A binder at this site on the FAD assembly factor SdhE, from Amaricoccus, had to satisfy two kinds of chemistry at once: neighboring opposite charges that needed polar partners, and adjacent greasy helix surfaces that needed nonpolar cover. The binder was a 117-residue nanobody, numbered sequentially along its chain rather than by an antibody convention.

Target sequence: MDDATRLKRLRIRAWRRGIRELDLLLGPYADAQVAVVPQTEVFERMLSENDTEVYDWFMERTSAPEEYLDLVFKIREFHGKQPIGFPQ

Starting nanobody: QVQLQESGGGLVQAGGSLRLSCAASGSTSSIDWYGWYRQAPGKQRELVAVIMSFGTYYADSVKGRFTISRDNAKNTVYLQMDSLRPEDTAVYYCNAVSGGGRRQEYWGQGTQVTVSS

Computed backbone of the complex, before any changes:
């Protein structure tokens, strides 16, 4: 299986979680970022974790395992970018 | 128990703007996500935008035209809709999802947006 096919499968897996909220956390990131090889390997392992546990890491209800801390931070940072905002 | 009430819908000409509001009441402290969905006649309901504590997401069809925001003090979520098109005509629904134990999903009754050409 070549790299392009593997990356396409990872993007599909990221969008097809058991929880819609997790689709929206992982899917857009995978579409934008999956081409970076070291993150791809960690990301692939995260996709095999329990969806509820992964979701709770992003909501900061539980701590992510050390191997995922950088990835969780990067995915949260990816989503933290906002279009032109209004004063709150 | 969370109640969601949408407002701000109406009739607008193509190219115009509307701002939808979704007031949340009840046990709102456990809500992880607010979202806007829409459903046009004869079509399935589709996601428009989501806001969470660390970011936002937009459907490709509305990126650059719609902006989701929230006012935590008022427990209110907004959808600013600019450069409206006839294809945006739909009933718009506010959605909220709670976590922290059992996942629960809440929906408003919807507000009609009609964009005339």
């Amino acid at each position: 299986m070549d790299d392009a096919t593997r990356l396409k499968r990872l993007r599909i897996r990221a969008w097809r979680r058991g929880i819609r909220e997790l689709d929206l956390l992982l899917g857009p990131y995978a579409d934008a970022q999956v081409a970076v090889v070291p993150q791809t390997e960690v990301f692939e392992r995260m996709l095999s974790e329990n969806d509820t546990e992964v979701y709770d890491w992003f909501m900061e209800r539980t701590s992510a395992p050390e191997e995922y801390l950088d990835l969780v931070f990067k995915i949260r940072e990816f989503h933290g970018k906002q279009p032109i905002g209004f004063p709150q | 128990q969370v109640q969601l009430q949408e407002s701000g819908g109406g009739l607008v000409q193509a190219g115009g703007s509307l701002r939808l509001s979704c007031a949340a009441s009840g046990s709102t402290s456990s809500i992880d996500w607010y979202g806007w969905y829409r459903q046009a006649p004869g079509k399935q309901r589709e996601l428009v935008a989501v806001i969470m504590s660390f970011g936002t997401y937009y459907a490709d069809s509305v990126k650059g035209r719609f902006t989701i925001s929230r006012d935590n003090a008022k427990n209110t979520v907004y959808l600013q809709m600019d450069s409206l098109r006839p294809e945006d005509t739909a009933v718009y629904y506010c959605n909220a999802v709670s976590g922290g134990g059992r996942r629960q999903e809440y929906w408003g009754q919807g507000t009609q947006v009609t964009v005339s050409s």

All structures and binding changes described here came from a prediction model's assessment of each variant, and none was measured.

In the starting complex, binder Y37, N95 and E105 engaged target R20, while binder R103 formed a salt bridge with target E21. Nonpolar side chains, mostly from CDR1 and CDR2, covered target L24 and L25, and binder D32 reached target Y55, M59 and R61. Each design was compared with the parent sequence, meaning the best one up to that point. Swaps always refer to the binder.

## Design 1: W33M+T56A

Modeling suggested that, upon W33M+T56A, the binder gained affinity for the target. In CDR1, W33 had packed against target E21, L24, L25 and Y55 and hydrogen-bonded to Y55, whereas M33 kept only E21. CDR2 position 56 grazed target H79 before and after. This thinner set of contacts did not explain the gain, and neither swap could be credited alone. Both entered the parent sequence.

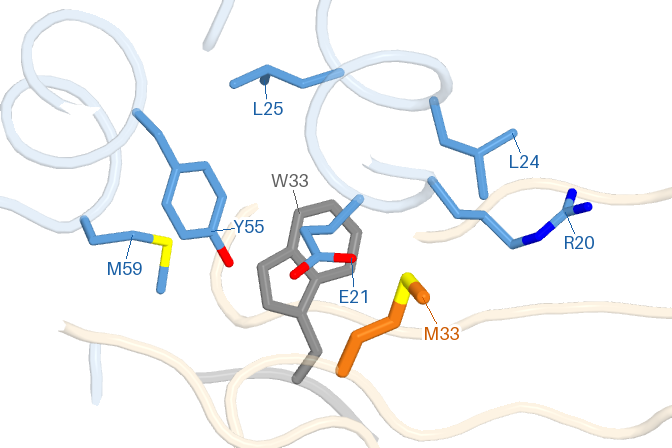
W33M, with the old side chain in gray, the new one in orange, and target residues including E21, L24, L25 and Y55 in blue. The close-ups each come from a single predicted structure, whose polar contacts are dashed; the text follows the consensus of the predictions, so the two can differ.

## Design 2: V97L

The model's output for V97L was greatly impaired binding. V97, in CDR3, had only brushed target E21, and the leucine variant could not be placed with confidence. No contacts were therefore available to explain the loss, and valine was kept.

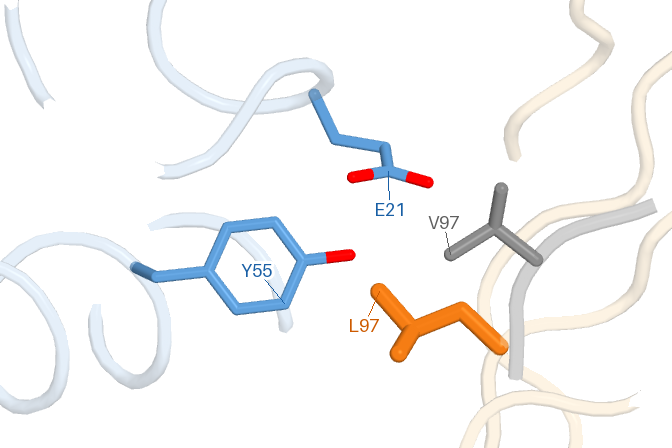
V97L beside target E21 and Y55.

## Design 3: R103N

Predicted affinity with R103N was severely compromised. R103, in CDR3, had lain against target E21 and formed a salt bridge with it. The variant had no reliable pose, plausibly because short, neutral asparagine offered neither the reach nor the charge. The parent sequence stood.

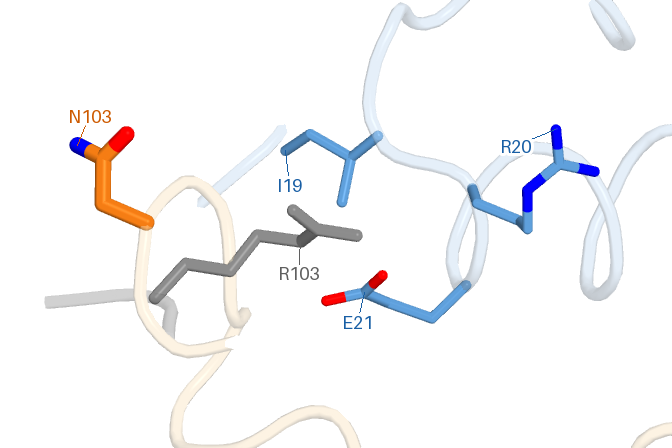
R103N, overlaid on the earlier design's pose, near target I19, R20 and E21.

## Design 4: V97N

Modeling suggested that V97N cost the binder much of its affinity. Asparagine put a polar amide where valine had skimmed target E21, and no dependable pose resulted. Since nonpolar leucine had fared similarly in this parent sequence, polarity alone was an unlikely explanation. The swap was dropped.

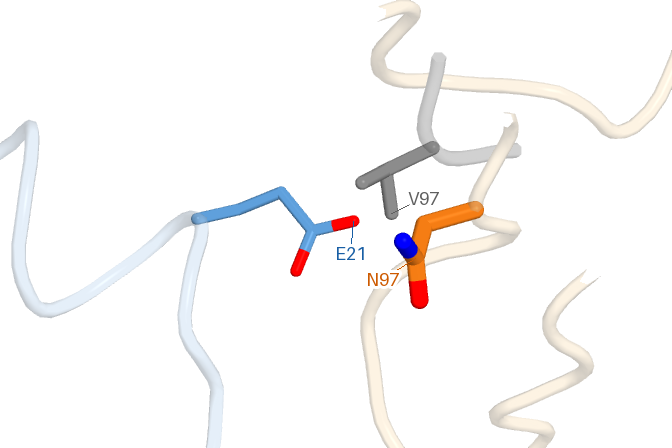
V97N next to target E21.

## Design 5: G55Q

For G55Q, the model indicated impaired binding. G55, in CDR2, had grazed target H79, and glutamine added only glancing contacts with target Q82, P83 and I84. The binder shifted, gaining a hydrogen bond from its Y57 to target H79 but losing the packing of its L47 on target L24. That trade may have been unfavorable, and glycine stayed.

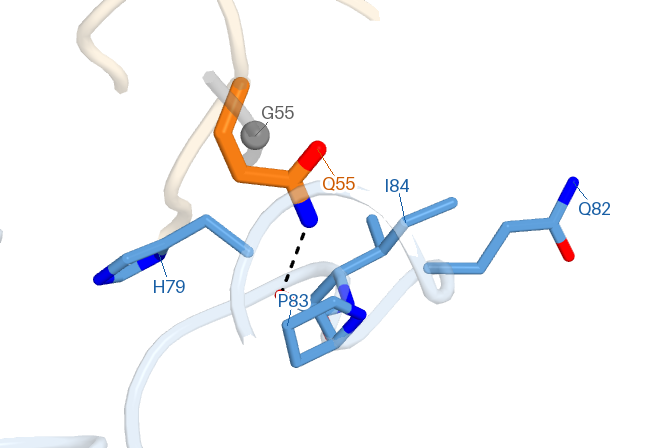
G55Q with target H79, Q82, P83 and I84.

## Design 6: F54E

Computed affinity fell with F54E. The CDR2 phenylalanine had rested against target L25, M59 and H79. Glutamate kept L25 and reached target K81 but gave up the other two. A carboxylate was probably a poor substitute for a ring on this largely nonpolar patch, and the swap was rejected.

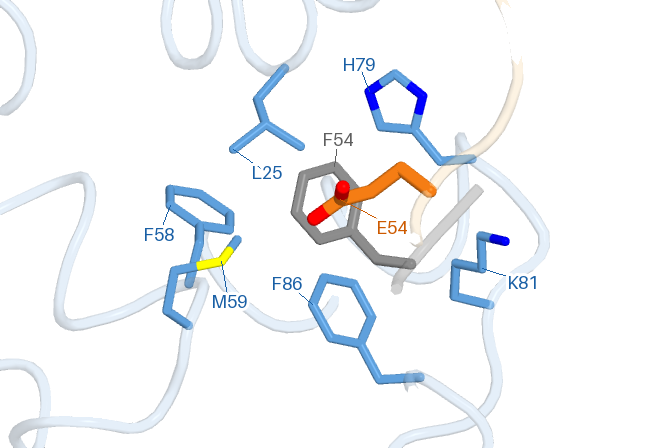
F54E among target L25, M59, H79 and K81.

## Design 7: R103K

Modeling suggested that, upon R103K, the binder lost a great deal of affinity. Lysine preserved the positive charge with which arginine had paired with target E21, yet gave no trustworthy pose. Charge alone appeared insufficient, perhaps because arginine's flat guanidinium group can both pack and donate several hydrogen bonds. Arginine was retained.

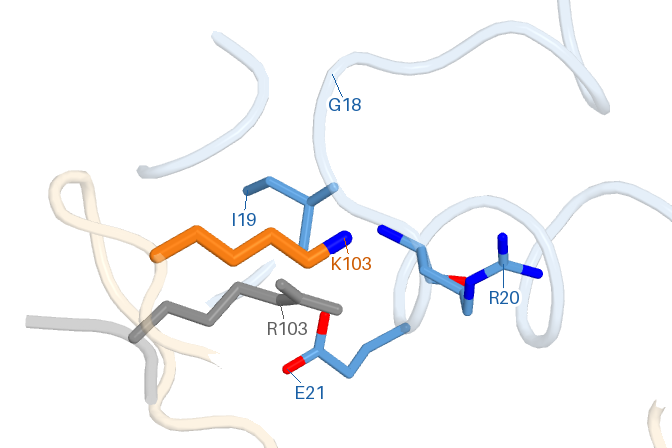
R103K near target I19, R20 and E21.

## Design 8: S98Y

The model's output for S98Y was improved binding. Neither serine nor tyrosine at this CDR3 position held a steady contact with the target, so the effect was presumably indirect. Elsewhere, binder M52 regained packing on target L25, binder A56 made a backbone hydrogen bond with target H79, and binder Y58 bonded to the backbone of target P83. S98Y joined the parent sequence.

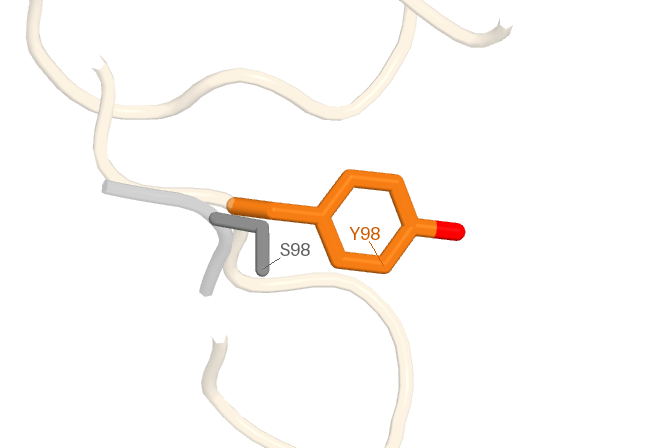
S98Y, with no target residue close enough to be drawn.

## Design 9: N95D

Predicted affinity was compromised by N95D. At the base of CDR3, the hydrogen bond from N95 to target R20 became a salt bridge, so the contact itself did not account for the loss. Binder E105 already paired with that arginine, and a second carboxylate may not have repaid the cost of shedding its water. Asparagine remained.

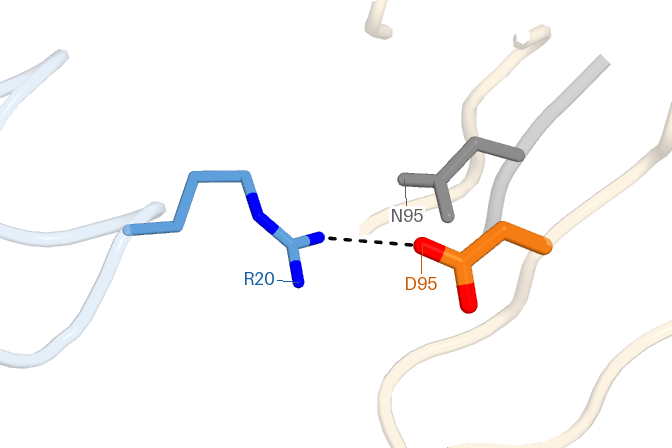
N95D facing target R20.

## Design 10: R103N

Modeling suggested a large loss of affinity for R103N, now in the parent sequence carrying Y98. The variant again lacked a credible pose and was discarded. Although R103 sat near the like charge of target R20, its packing and salt bridge with target E21 apparently outweighed any repulsion.

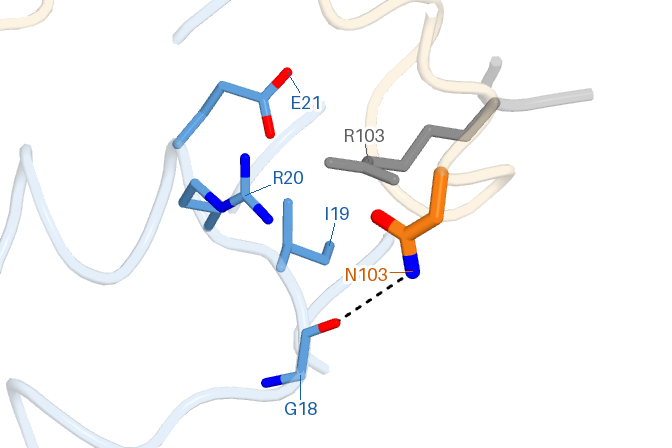
R103N beside target G18, I19, R20 and E21.

## Design 11: G55F

For G55F, the model returned essentially unaltered binding. Glycine had lightly touched target H79, G80 and I84, whereas phenylalanine packed against target L24, L25 and H79. However, binder F54 lost target M59 and H79, binder M52 moved from target L25 to E21 and Y55, and binder D32 approached the like charge of target E21. Gains and losses seemed to cancel, and the swap was not adopted.

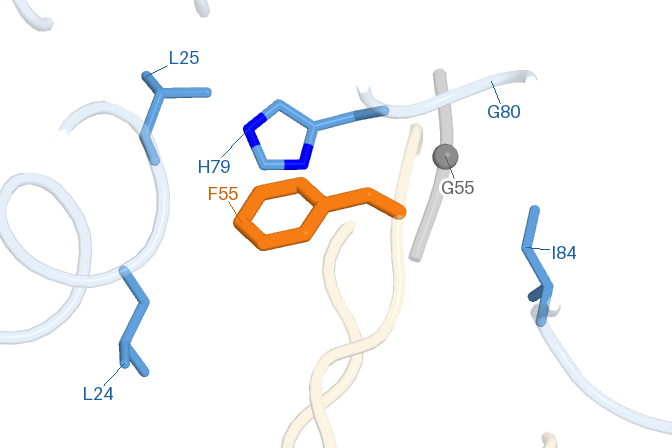
G55F against target L24, L25 and H79.

## Design 12: D32S+F54M

Computed affinity dropped sharply with D32S+F54M. In CDR1, serine kept the hydrogen bond to target Y55 and added one to target E21, but lacked aspartate's salt bridge with target R61 and its packing on M59. M54 also lost target M59, while keeping L25, R76 and H79. The pose shifted, breaking the hydrogen bonds of binder A56 and Y58. The damage could not be assigned to either swap, and neither was kept.

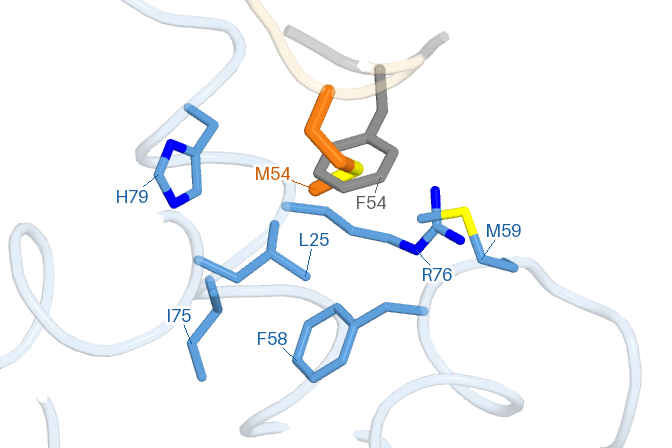
F54M with target L25, M59, R76 and H79.

## Design 13: Y57I

Modeling suggested that, upon Y57I, the binder gained affinity. The CDR2 tyrosine had spanned target W15, L24 and P28, while isoleucine settled against L24 and H79. Binder M33 picked up target L25, and the backbone of binder S30 bonded to target R61, although binder V50 and R103 lost some packing. A smaller aliphatic side chain may have let the loops seat better. Y57I was carried forward.

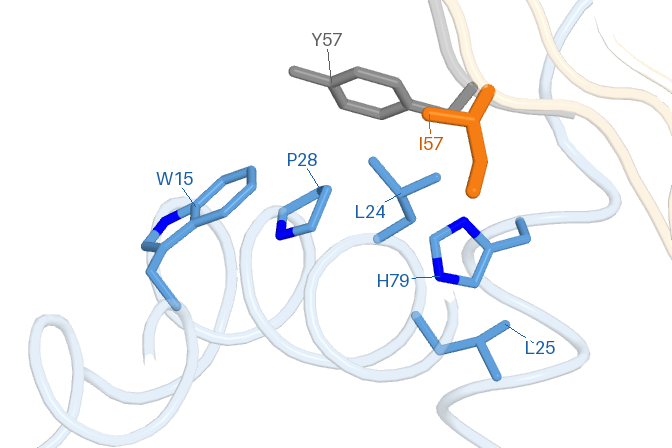
Y57I among target W15, L24, P28 and H79.

## Design 14: G55E

The model's output for G55E was strongly impaired binding. Glutamate pressed against target H79, which glycine had merely brushed, and the pose moved. Binder M52 lost target H79, and the recently gained contacts of binder S30 and M33 disappeared. Taken with glutamine and phenylalanine, this suggested that added bulk here disturbed other contacts, and that only the nonpolar ring had compensated. The parent sequence was unchanged.

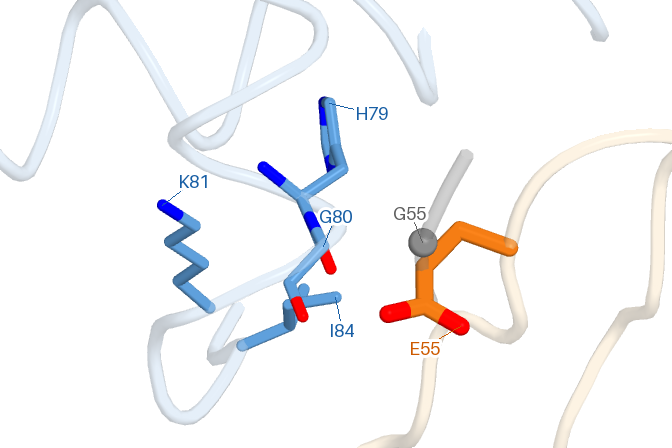
G55E near target H79, G80, K81 and I84.

## Design 15: I57L

Predicted affinity was about the same with I57L. Leucine kept isoleucine's contacts with target L24 and H79 and added P28, I84 and F86. In a shifted pose, binder Y58 formed backbone hydrogen bonds with target I84 and F86, while those of binder S30 and A56 were lost. Either aliphatic residue seemed acceptable, and isoleucine stayed.

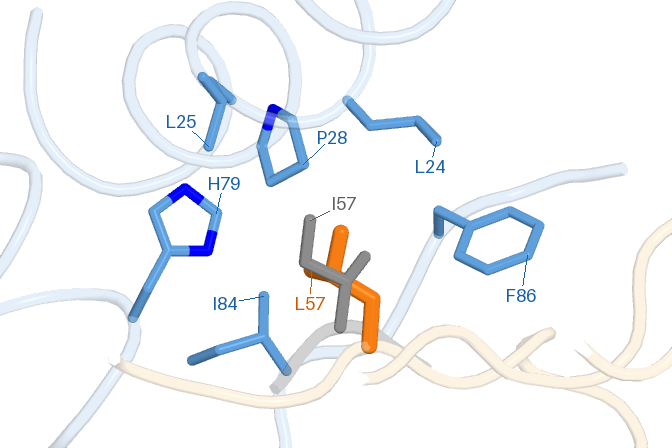
I57L with target L24, P28, H79, I84 and F86.

## Design 16: I51A

Modeling suggested that, upon I51A, the binder roughly retained its affinity. Both side chains at this CDR2 position only skirted target I84, so trimming removed little from the interface. The backbone bond from binder S30 to target R61 vanished without evident cost. With no gain, the swap was set aside.

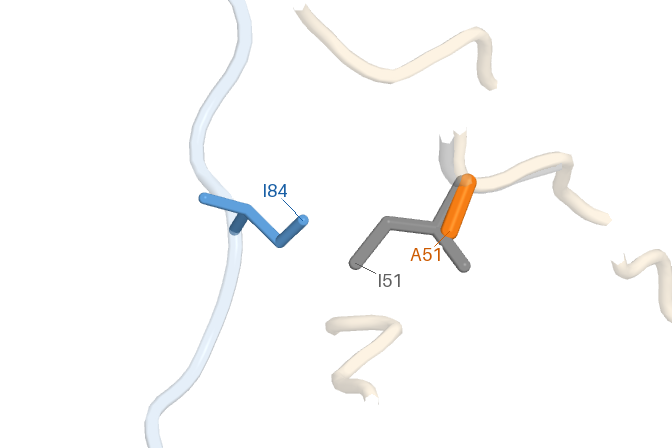
I51A next to target I84.

## Design 17: M33L

For M33L, the model indicated impaired binding. Methionine had packed against target E21 and L25, but leucine reached only E21, and binder F54 lost target M59. The longer, unbranched methionine probably fitted between the charged and greasy patches better than leucine did, and it was retained.

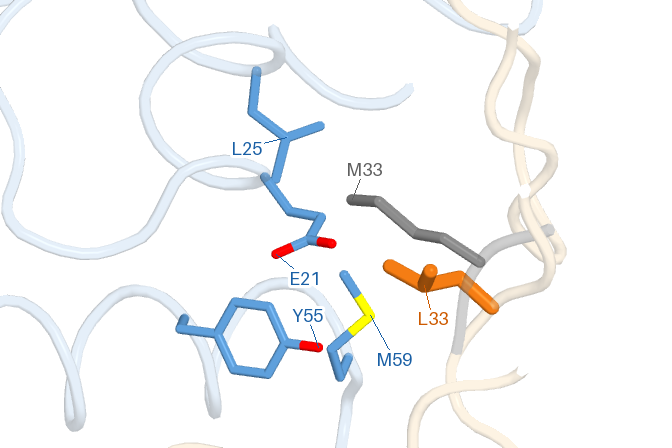
M33L among target E21, L25, Y55 and M59.

## Design 18: G101S

Computed affinity improved with G101S. In CDR3, glycine had grazed target D56, whereas serine rested against target T52. Binder Y98 gained a hydrogen bond to target R61 as binder S30 lost its own, and binder I51 packed onto target I84. The small side chain may have steadied the loop while adding a contact. G101S entered the parent sequence.

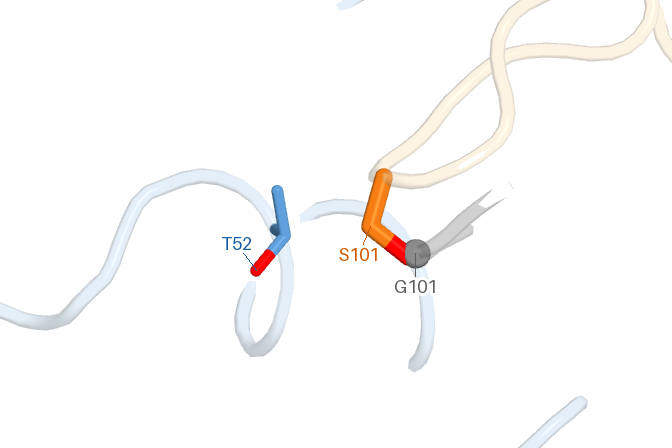
G101S beside target T52.

## Design 19: V97L+R102G

Modeling suggested that, upon V97L+R102G, the binder gained affinity. L97 packed against target E21 as valine had, and CDR3 position 102 made no lasting contact in either form. The backbone of binder G100 now bonded to target E21, and framework Y78 met target P87, while the hydrogen bond from binder Y98 to target R61 was lost. V97L alone had fared very poorly in design 2. Glycine may have freed the loop to accommodate leucine, but the parent sequence had also changed, so neither swap could be credited separately. Both were kept.

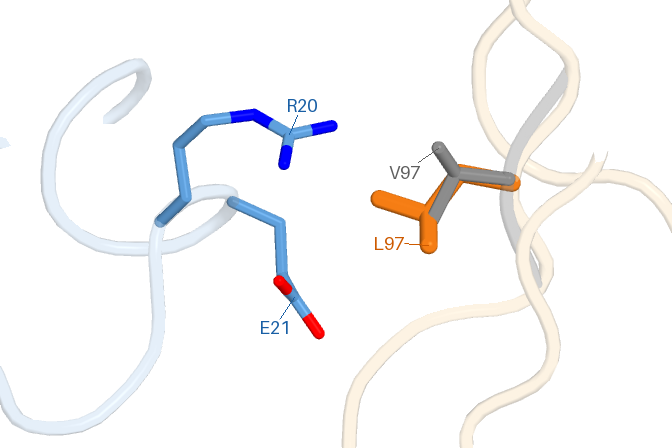
V97L near target R20 and E21.

## The final sequence and the target's preferences

Design 19 was the best overall, carrying W33M+T56A+Y57I+V97L+S98Y+G101S+R102G. It was predicted to bind far better than the starting nanobody, with a confidently modeled interface.

Final nanobody: QVQLQESGGGLVQAGGSLRLSCAASGSTSSIDMYGWYRQAPGKQRELVAVIMSFGAIYADSVKGRFTISRDNAKNTVYLQMDSLRPEDTAVYYCNALYGGSGRQEYWGQGTQVTVSS

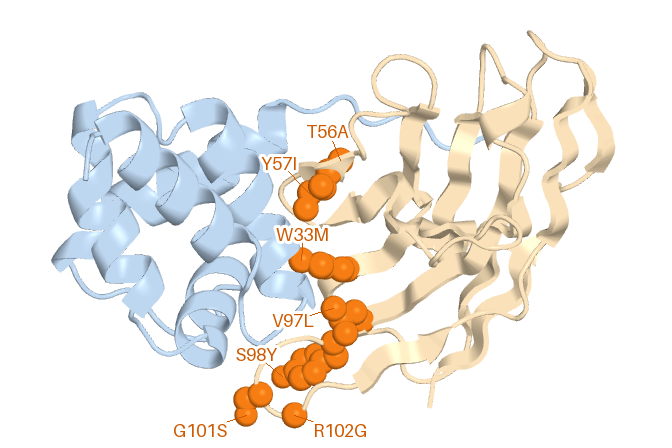
The final complex, with the target in pale blue, the binder in pale orange, and side chains that differ from the start as orange spheres.

At the target's charged pair, the predictions favored arginine at binder position 103 for E21, and binder Y37 and E105 around R20, with neutral asparagine at 95. On the nonpolar surface around target L24, L25, M59 and H79, they favored methionine at binder position 33, phenylalanine at 54 and isoleucine or leucine at 57, alongside the untested M52. Binder D32 linked target Y55 and R61, although its contribution was never isolated.

Backbone hydrogen bonds tied CDR2 to target H79 and G80, and CDR3 to target E21 and R61, while the framework lay along the target's tail from I84 to Q88. In CDR3, the predictions favored tyrosine at 98 and serine at 101, and accepted leucine at 97 only in the later sequence with G102.

The predictions disfavored lysine or asparagine at binder position 103, acidic side chains at 54, 55 or 95, glutamine at 55 and leucine at 33. Extra contacts at one position were not enough: the predictions favored nonpolar cover of the target's helices that left the pairing with its R20 and E21 intact.